Editing a minibinder against small ubiquitin-related modifier

The target is small ubiquitin-related modifier.

Target sequence: MADEEAKVKTEGNVINLVVKDQTGNEVHFKVKMKTRLEKVFNAYCNKKGVDTASVRFLFDGNRAKPDSTPEALGMEDGDVLDCVIEQVGGCSCA

Starting binder sequence: SPARARRLERAAGAAMRTVEERKREVARRLGLSSLRVRLTIVMDDESLAVIIEIEGFRYAANLTKYGEREARRRVRAIFMAYYRRARAQ

Folding the sequences together gives this model.
């Protein structure tokens, strides 16, 4: 059998994520399916100069936890994480 | 290593901020209203790289072994390289 071996890309375990906030700013990340999302969250928050506790990240409206991975959330290439302000409840506004 | 993870996160943040600064400065020096730039952060547990596309030209830098100061310097060098190319035309 001649050399019919198909060329295989090694990119199968990597996806492109987009992190987007309310102002329309977007940052592209390329990470492995098994990378903990906390790394993405920490880098993004460092860029913005905010504490990670002051925001939350959403995938399809559901909170993406820092210890989750793209694999665990079922993310695909090009999927978007929305960065939103964390709401603080129980405030007595006197 | 927690210390390494924090260093890579800080270097990524510094790179992102420097891209925004240099994008504006290079556009100004070339007399343009804006410069088309796309930044992609490539990261995993142990490594960090950036891909910067400026007006269709692609540049890349591996930042894994560098702190914030060196990350900023490498991004600035990329924009300087683009600027020199643009001025030579």
């Amino acid at each position: 059998m001649a050399d019919e071996e198909a060329k295989v890309k090694t990119e199968g375990n990597v996806i492109n994520l987009v992190v987007k906030d309310q102002t329309g700013n977007e940052v592209h990340f390329k990470v492995k399916m098994k990378t903990r999302l906390e790394k993405v969250f920490n880098a993004y928050c460092n860029k913005k100069g905010v504490d990670t506790a002051s925001v939350r990240f959403l995938f399809d409206g559901n909170r993406a936890k820092p210890d989750s991975t793209p694999e665990a959330l079922g993310m695909e290439d090009g999927d978007v994480l929305d960065c939103v302000i964390e709401q603080v409840g129980g405030c007595s506004c006197a | 290593s927690p210390a390494r993870a924090r260093r890579l996160e800080r270097a990524a943040g510094a790179a992102m901020r420097t891209v925004e600064e240099r994008k504006r400065e290079v556009a100004r020096r070339l007399g343009l209203s804006s410069l088309r730039v796309r930044l992609t952060i490539v990261m995993d547990d142990e490594s960090l790289a950036v891909i910067i596309e400026i007006e269709g030209f692609r540049y890349a830098a591996n930042l894994t072994k560098y702190g914030e100061r060196e990350a900023r310097r490498r991004v600035r060098a990329i924009f300087m390289a683009y600027y020199r190319r643009a001025r030579a035309q």

Every structure, and every gain, loss or lack of change described here, is a computational prediction rather than a measurement.

1. The starting binder is the first working design. What happens with p.Val42Glu and p.Asp44Glu, given that its Val42 rests against target Lys30 and its Asp44 forms a salt bridge with target Lys32? The variant is expected to be a much weaker binder. Glu42 gains a salt bridge to Lys30, while Glu44 touches Lys32 without one. The new charge pair may not repay the lost one.

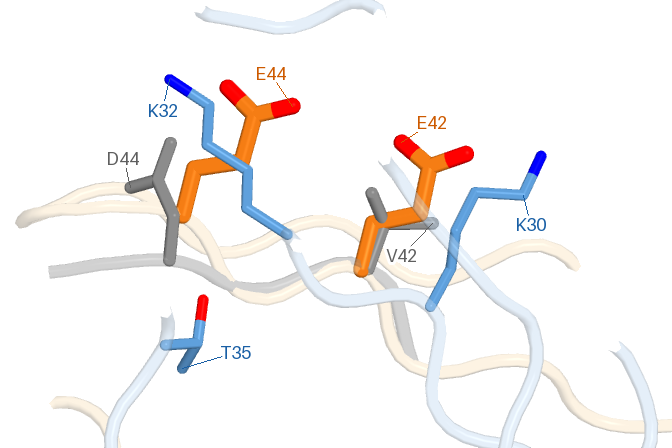
The edits p.Val42Glu and p.Asp44Glu, with old side chains gray, new ones orange, and target Lys30, Lys32 and Thr35 blue. In every panel, a dashed line is a polar contact in that particular model; the description keeps to bonds found in a majority of the models.

2. Binder Arg10, in the first helix, grazes target Asn46, and binder Leu39, in the first strand, grazes target His28. How do p.Arg10Lys and p.Leu39Ser fare? The variant is far inferior by the score, and no reliable bound arrangement emerges. Losing leucine's hydrophobic bulk is the larger chemical change, though either edit could be responsible.

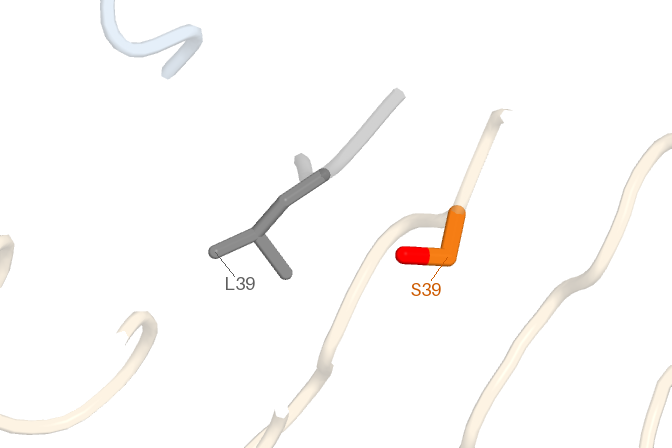
The edit p.Leu39Ser, overlaid on the earlier design's pose, with no target residue near enough to draw.

3. What follows from p.Gly13Asn and p.Arg17Ala in the first helix? Binder Gly13 lightly touches target Ala43, Asn46 and Lys47, while binder Arg17 hydrogen-bonds to Asn46 and leans on Lys47. A much weaker binder is expected, and it cannot be placed with confidence. Asparagine may crowd the target's helix where glycine leaves room, but the edits are not separated.

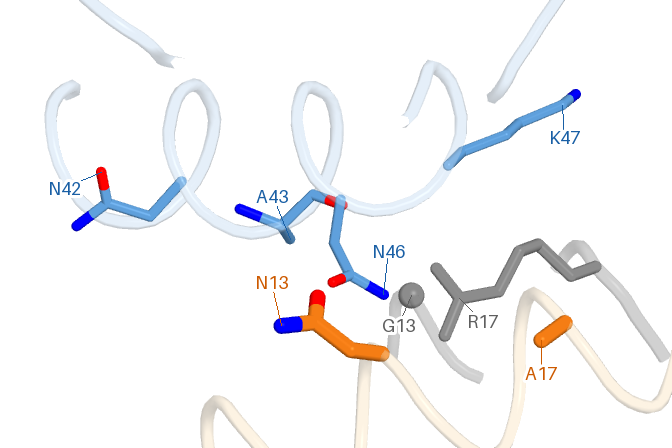
The edits p.Gly13Asn and p.Arg17Ala beside target Asn42, Ala43, Asn46 and Lys47.

4. In the same helix, binder Ala5 just reaches target Lys39, and binder Met16 lies against target Val27, Phe29, Ala43 and Lys47. What do p.Ala5Glu and p.Met16Ile do? The variant is expected to be a stronger binder and becomes the working design. Glu5 forms a salt bridge with Lys39, and Ile16 keeps the Val27 and Lys47 contacts. Binder Glu20 now pairs with target Lys47, and binder Glu9 gains contacts with target Lys39 and Asn46, although binder Arg17 loses a hydrogen bond to Asn46. Matching lysines with acids plausibly helps, but neither edit can take sole credit.

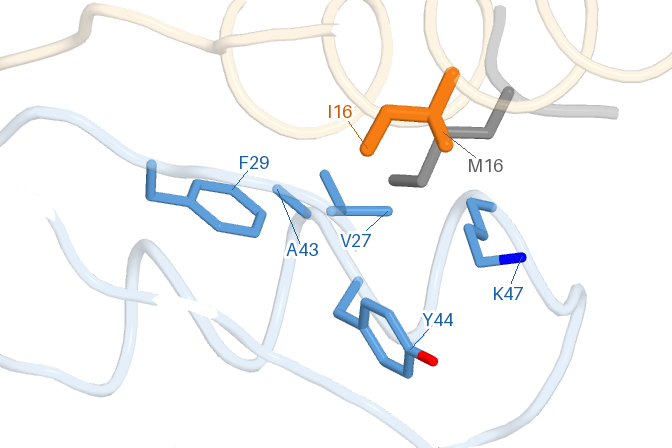
The edit p.Met16Ile among target Val27, Phe29, Ala43, Tyr44 and Lys47.

5. Binder Val42 now touches target Val8 and Lys30. How does p.Val42Tyr compare? By the score it is far inferior. Tyrosine keeps only the Lys30 contact. Considering the earlier glutamate too, this strand position seems to prefer a compact, nonpolar side chain.

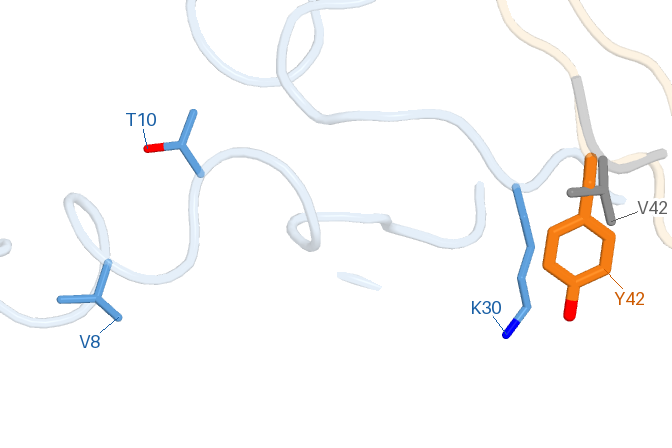
The edit p.Val42Tyr near target Val8, Thr10 and Lys30.

6. What about p.Ile41Trp, where binder Ile41 makes backbone hydrogen bonds with target His28 and Lys30 and nestles against target Phe29? This variant is expected to be a far weaker binder. No dependable complex is predicted, perhaps because the large ring cannot fit while the two strands stay paired.

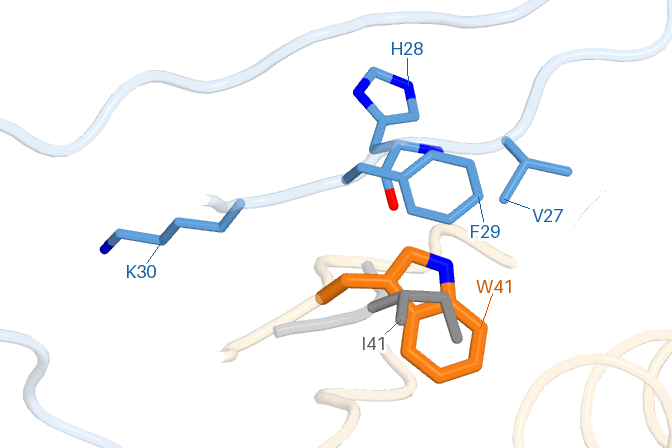
The edit p.Ile41Trp, overlaid on the earlier pose, with target Val27, His28, Phe29 and Lys30.

7. Binder Ile16 contacts target Val27 and Lys47, while binder Met43 contacts target Phe29 and Lys39 and bonds to the backbone of target Lys30. Where do p.Ile16His and p.Met43Val lead? The result is greatly inferior by the score, and its placement is uncertain. A polar ring and a shortened side chain may each disturb the hydrophobic packing.

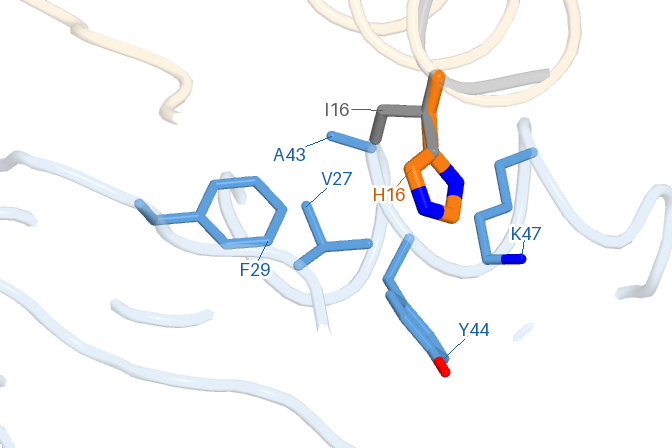
The edit p.Ile16His, overlaid on the earlier pose, with target Val27, Phe29 and Lys47.

8. What comes of p.Arg38His and p.Ala60Phe, when binder Arg38 touches and hydrogen-bonds to target His28, and binder Ala60, in the third strand, touches target Ala6? The score is about the same, so the working design stays. Neither new residue holds a steady target contact, and binder Leu39 and Thr40 also lose contacts with His28. A new salt bridge from binder Glu5 to target Arg36 may compensate.

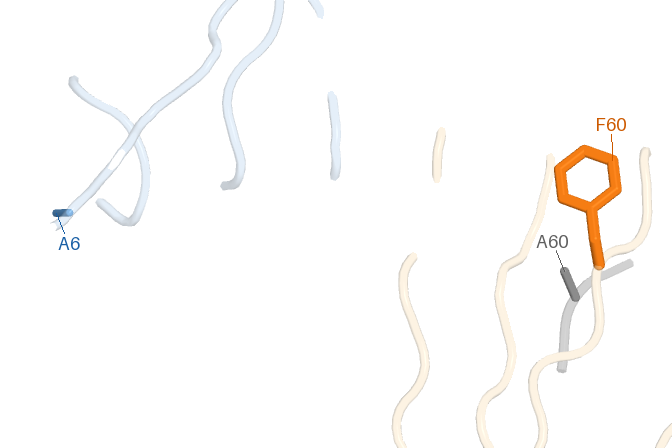
The edit p.Ala60Phe with target Ala6.

9. Binder Leu39 and Ile41 both bond to the backbone of target His28, and Ile41 also engages target Phe29 and Lys30. How does the strand take p.Leu39Lys and p.Ile41Asn? The variant is expected to be a much weaker binder, with no trustworthy docking. Although the hydrogen bonds use backbone atoms, they probably depend on nonpolar side chains holding the strand in place.

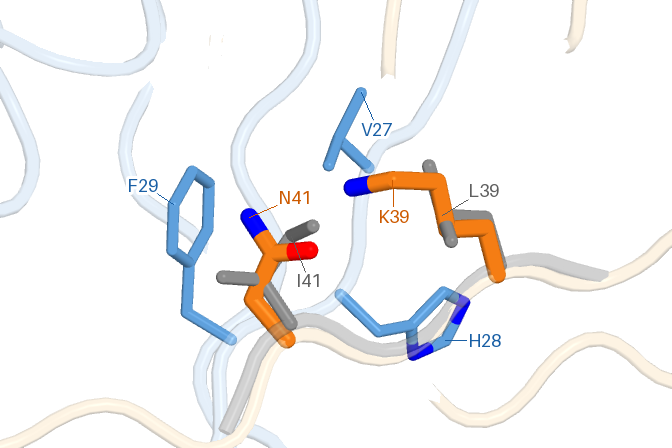
The edits p.Leu39Lys and p.Ile41Asn, overlaid on the earlier pose, with target Val27, His28 and Phe29.

10. What is the effect of p.Ala12His and p.Ala60Val, where binder Ala12 skims target Ala43 and binder Ala60 meets target Ala6? The variant is far inferior by the score and has no convincing bound position. Since position 60 accepts phenylalanine in variant 8, histidine crowding the target's helix is the likelier cause.

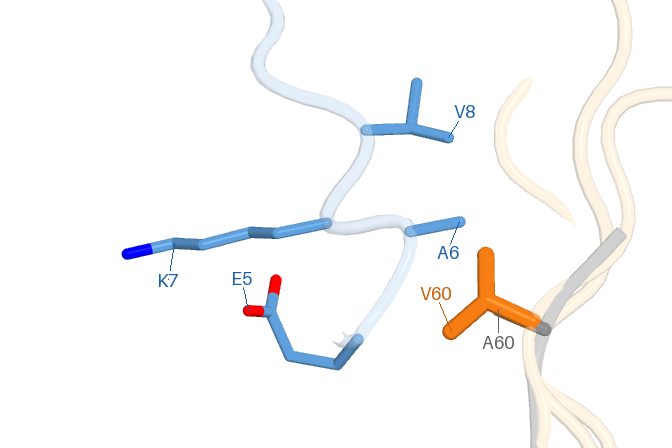
The edit p.Ala60Val, overlaid on the earlier pose, with target Glu5, Ala6, Lys7 and Val8.

11. How does p.Ile41Val play out, at the binder residue that pairs with target His28 and Lys30 and touches Phe29? Predicted binding is essentially unchanged, and the edit is not kept. Valine preserves these contacts. Binder Arg38 and Leu39 lose contacts with His28, while binder Arg6 and Asp45 gain ones with target Glu38 and Lys39, respectively. Unlike tryptophan or asparagine, valine shares isoleucine's branched, nonpolar shape, which probably explains the tolerance.

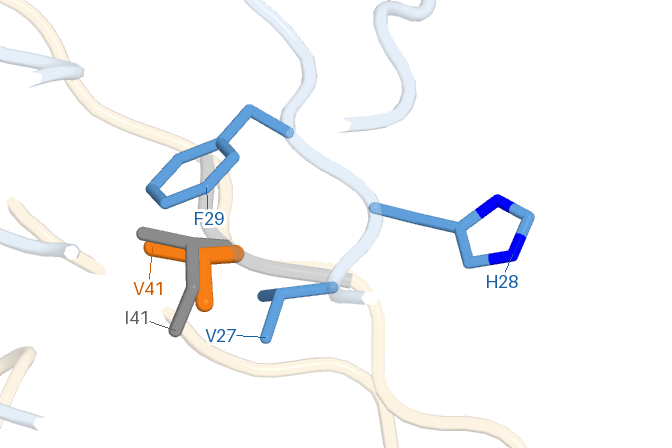
The edit p.Ile41Val beside target Val27, His28 and Phe29.

12. Neither binder Ala11, in the first helix, nor binder Phe57, in the third strand, steadily touches the target. What do p.Ala11Ile and p.Phe57His bring? The variant is superior by the score, and both edits enter the working design. The new residues also lack steady target contacts, and a salt bridge between binder Asp45 and target Lys39 disappears. The contacts do not explain this gain.

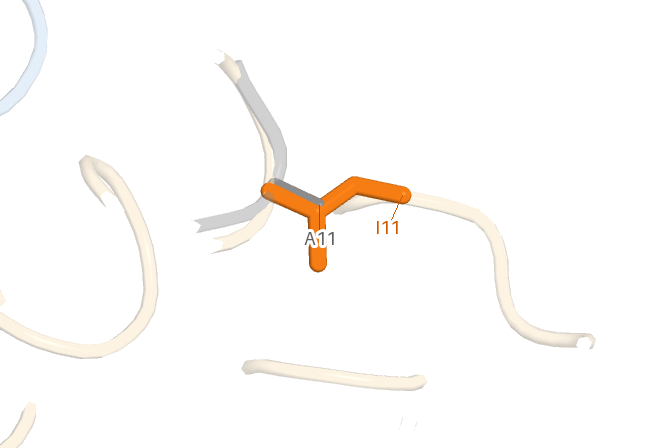
The edit p.Ala11Ile, with no target residue near enough to draw.

13. What happens under p.Arg38Thr and p.Ala49Met, with binder Arg38 against target His28 and binder Ala49, in the second strand, lacking a steady target contact? The variant is about level by the score and is set aside. Thr38 still touches His28, Met49 finds no steady target partner, and binder Asp45 regains its bridge to target Lys39. As in variant 8, arginine seems dispensable here.

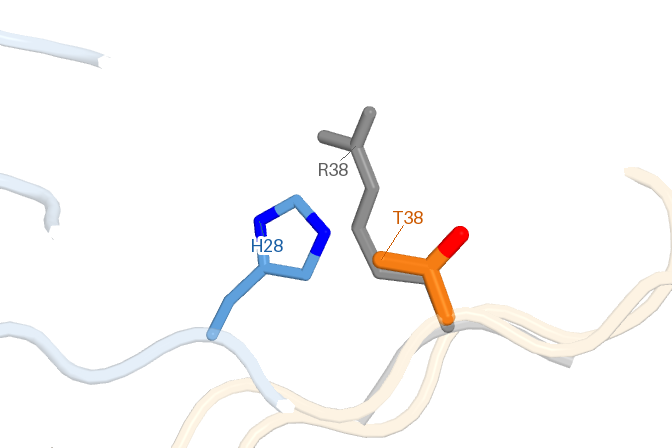
The edit p.Arg38Thr next to target His28.

14. Binder Glu21 has no lasting target contact, whereas binder Met43 touches target Phe29, Lys39 and Val40 and pairs with the backbone of Lys30. How do p.Glu21Arg and p.Met43Ile compare? Expected binding is similar, and the working design stands. Arg21 stays unengaged, and Ile43 keeps only the backbone bond. Salt bridges from binder Arg6 to target Glu38 and binder Asp45 to target Lys39 may offset the lost packing, though Arg6 also nears the like-charged Lys39.

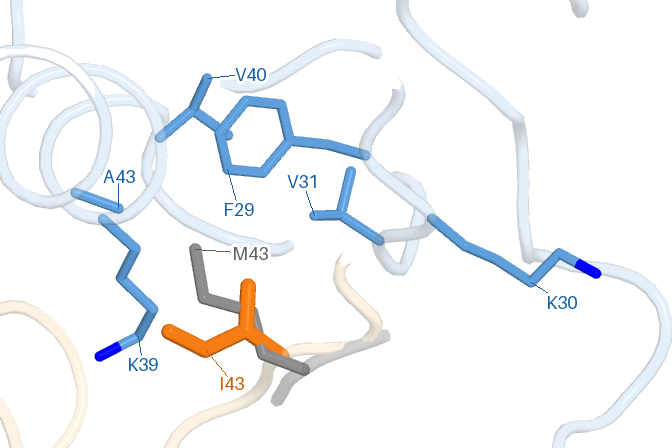
The edit p.Met43Ile among target Phe29, Lys30, Lys39 and Val40.

15. What does p.Ser47Glu do in the binder's second strand, where serine makes no steady target contact? The score hardly moves, and the edit is left behind. Glu47 only brushes target Lys7, presumably too loosely for the opposite charges to matter.

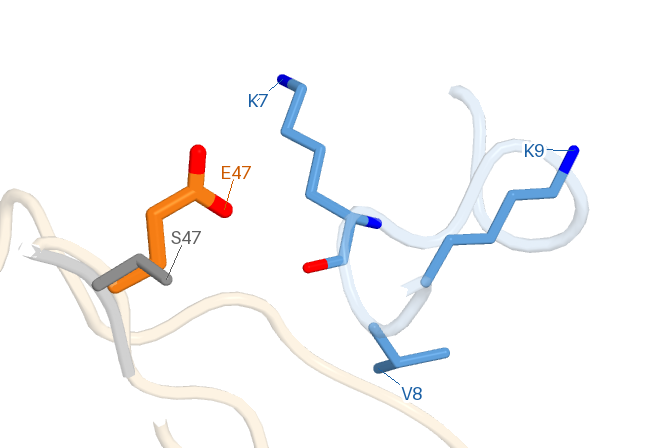
The edit p.Ser47Glu near target Lys7, Val8 and Lys9.

16. Binder Arg17 hydrogen-bonds to the backbone of target Asn46 and lies along target Lys47. What results from p.Arg17Ser? The variant is expected to be a stronger binder and takes over as the working design. Serine loses the hydrogen bond but still touches Lys47. Binder Glu20 settles against that lysine, binder Leu39 meets target Val27, and binder Asp45 bridges to target Lys39. A smaller residue may let the surfaces fit more closely, which would point to p.Gly13Asn as the trouble in variant 3.

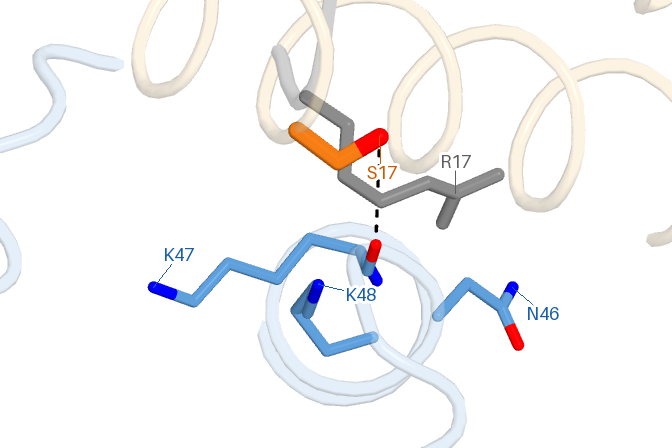
The edit p.Arg17Ser beside target Asn46, Lys47 and Lys48.

17. How do p.Leu39Lys and p.Asp44Glu fare, when binder Leu39 touches target Val27 and bonds to the backbone of His28, and binder Asp44 only grazes target Lys32? The variant is far inferior by the score. The binder's new Lys39 keeps the backbone bond but leaves Val27, and its Glu44 rests on Lys32. Lost hydrophobic packing is a plausible cause, although p.Asp44Glu also appears in the unfavorable variant 1.

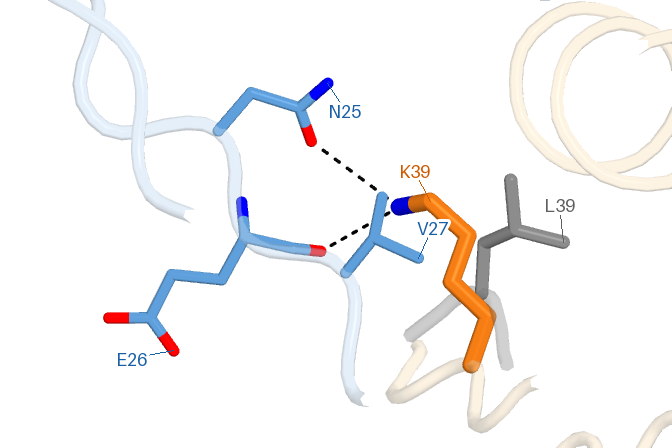
The edit p.Leu39Lys near target Asn25, Glu26 and Val27.

18. Binder Ile11 has no steady target partner, and binder Ile16 touches target Val27 and Lys47. What if p.Ile11Ala and p.Ile16Met restore the starting residues? A weaker binder is expected. Met16 additionally reaches target Phe29 and Ala43, and binder Asp44 bridges to target Lys32. However, binder Ser17 and Glu20 lose their packing against Lys47, as does binder Leu39 against Val27. Methionine may prop these neighbors away, though losing Ile11 could also matter.

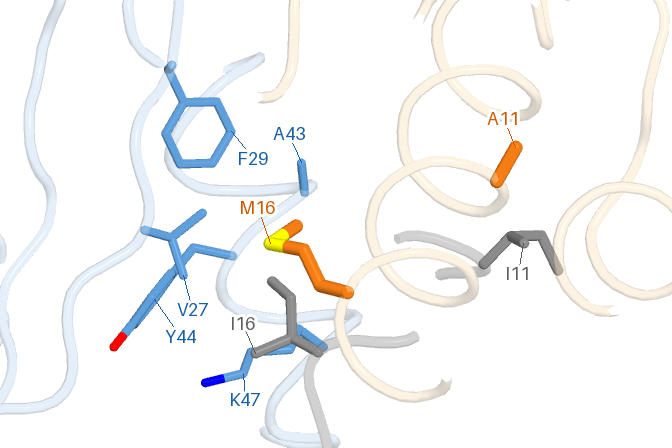
The edits p.Ile11Ala and p.Ile16Met, with target Val27, Phe29, Ala43 and Lys47.

19. What do p.Glu5Asn and p.Ile16Val yield, given binder Glu5's salt bridge with target Lys39 and binder Ile16's contacts with target Val27 and Lys47? The variant is expected to be a far weaker binder, and its bound structure is uncertain. Removing a charge and trimming a nonpolar side chain may loosen the helix at both sites.

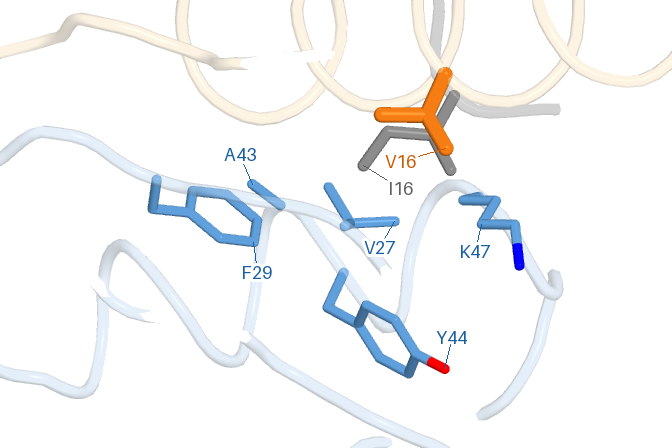
The edit p.Ile16Val, overlaid on the earlier pose, with target Val27, Phe29 and Lys47.

The best design overall is variant 16, which carries p.Ala5Glu, p.Ala11Ile, p.Met16Ile, p.Arg17Ser and p.Phe57His. It is far superior to the start by the score, and its interface is predicted with confidence.

Final binder sequence: SPARERRLERIAGAAISTVEERKREVARRLGLSSLRVRLTIVMDDESLAVIIEIEGHRYAANLTKYGEREARRRVRAIFMAYYRRARAQ

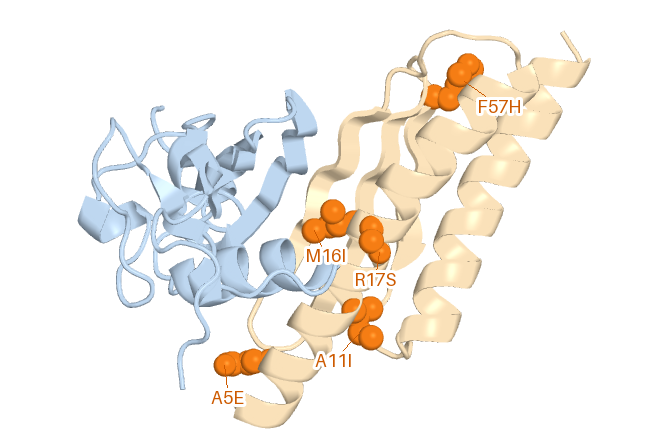
The whole final complex, with the target pale blue, the binder pale orange, and side chains that differ from the start as orange spheres.

The predictions favor a binder that pairs a strand with the backbone of target His28 and Lys30, through binder positions 39, 41 and 43. They favor nonpolar side chains along it: leucine at 39, isoleucine or valine at 41, valine at 42, and methionine or possibly isoleucine at 43. In the binder's helix, they favor isoleucine at 16, against target Val27 and Lys47, and a small serine at 17. Acids complete the interface, with binder Glu5 and Asp45 pairing with target Lys39, binder Glu20 with target Lys47, and binder Glu9 hydrogen-bonding to target Asn42. Binder Ile11 and His57 are favored together, for no evident reason at the interface.

The clearest thing to avoid is a large aromatic residue at binder position 41 or 42. On the less certain evidence of paired edits, the predictions also disfavor polar residues at binder positions 39 and 41, added bulk at 12 and 13, histidine or valine at 16, and glutamate at 42 or 44.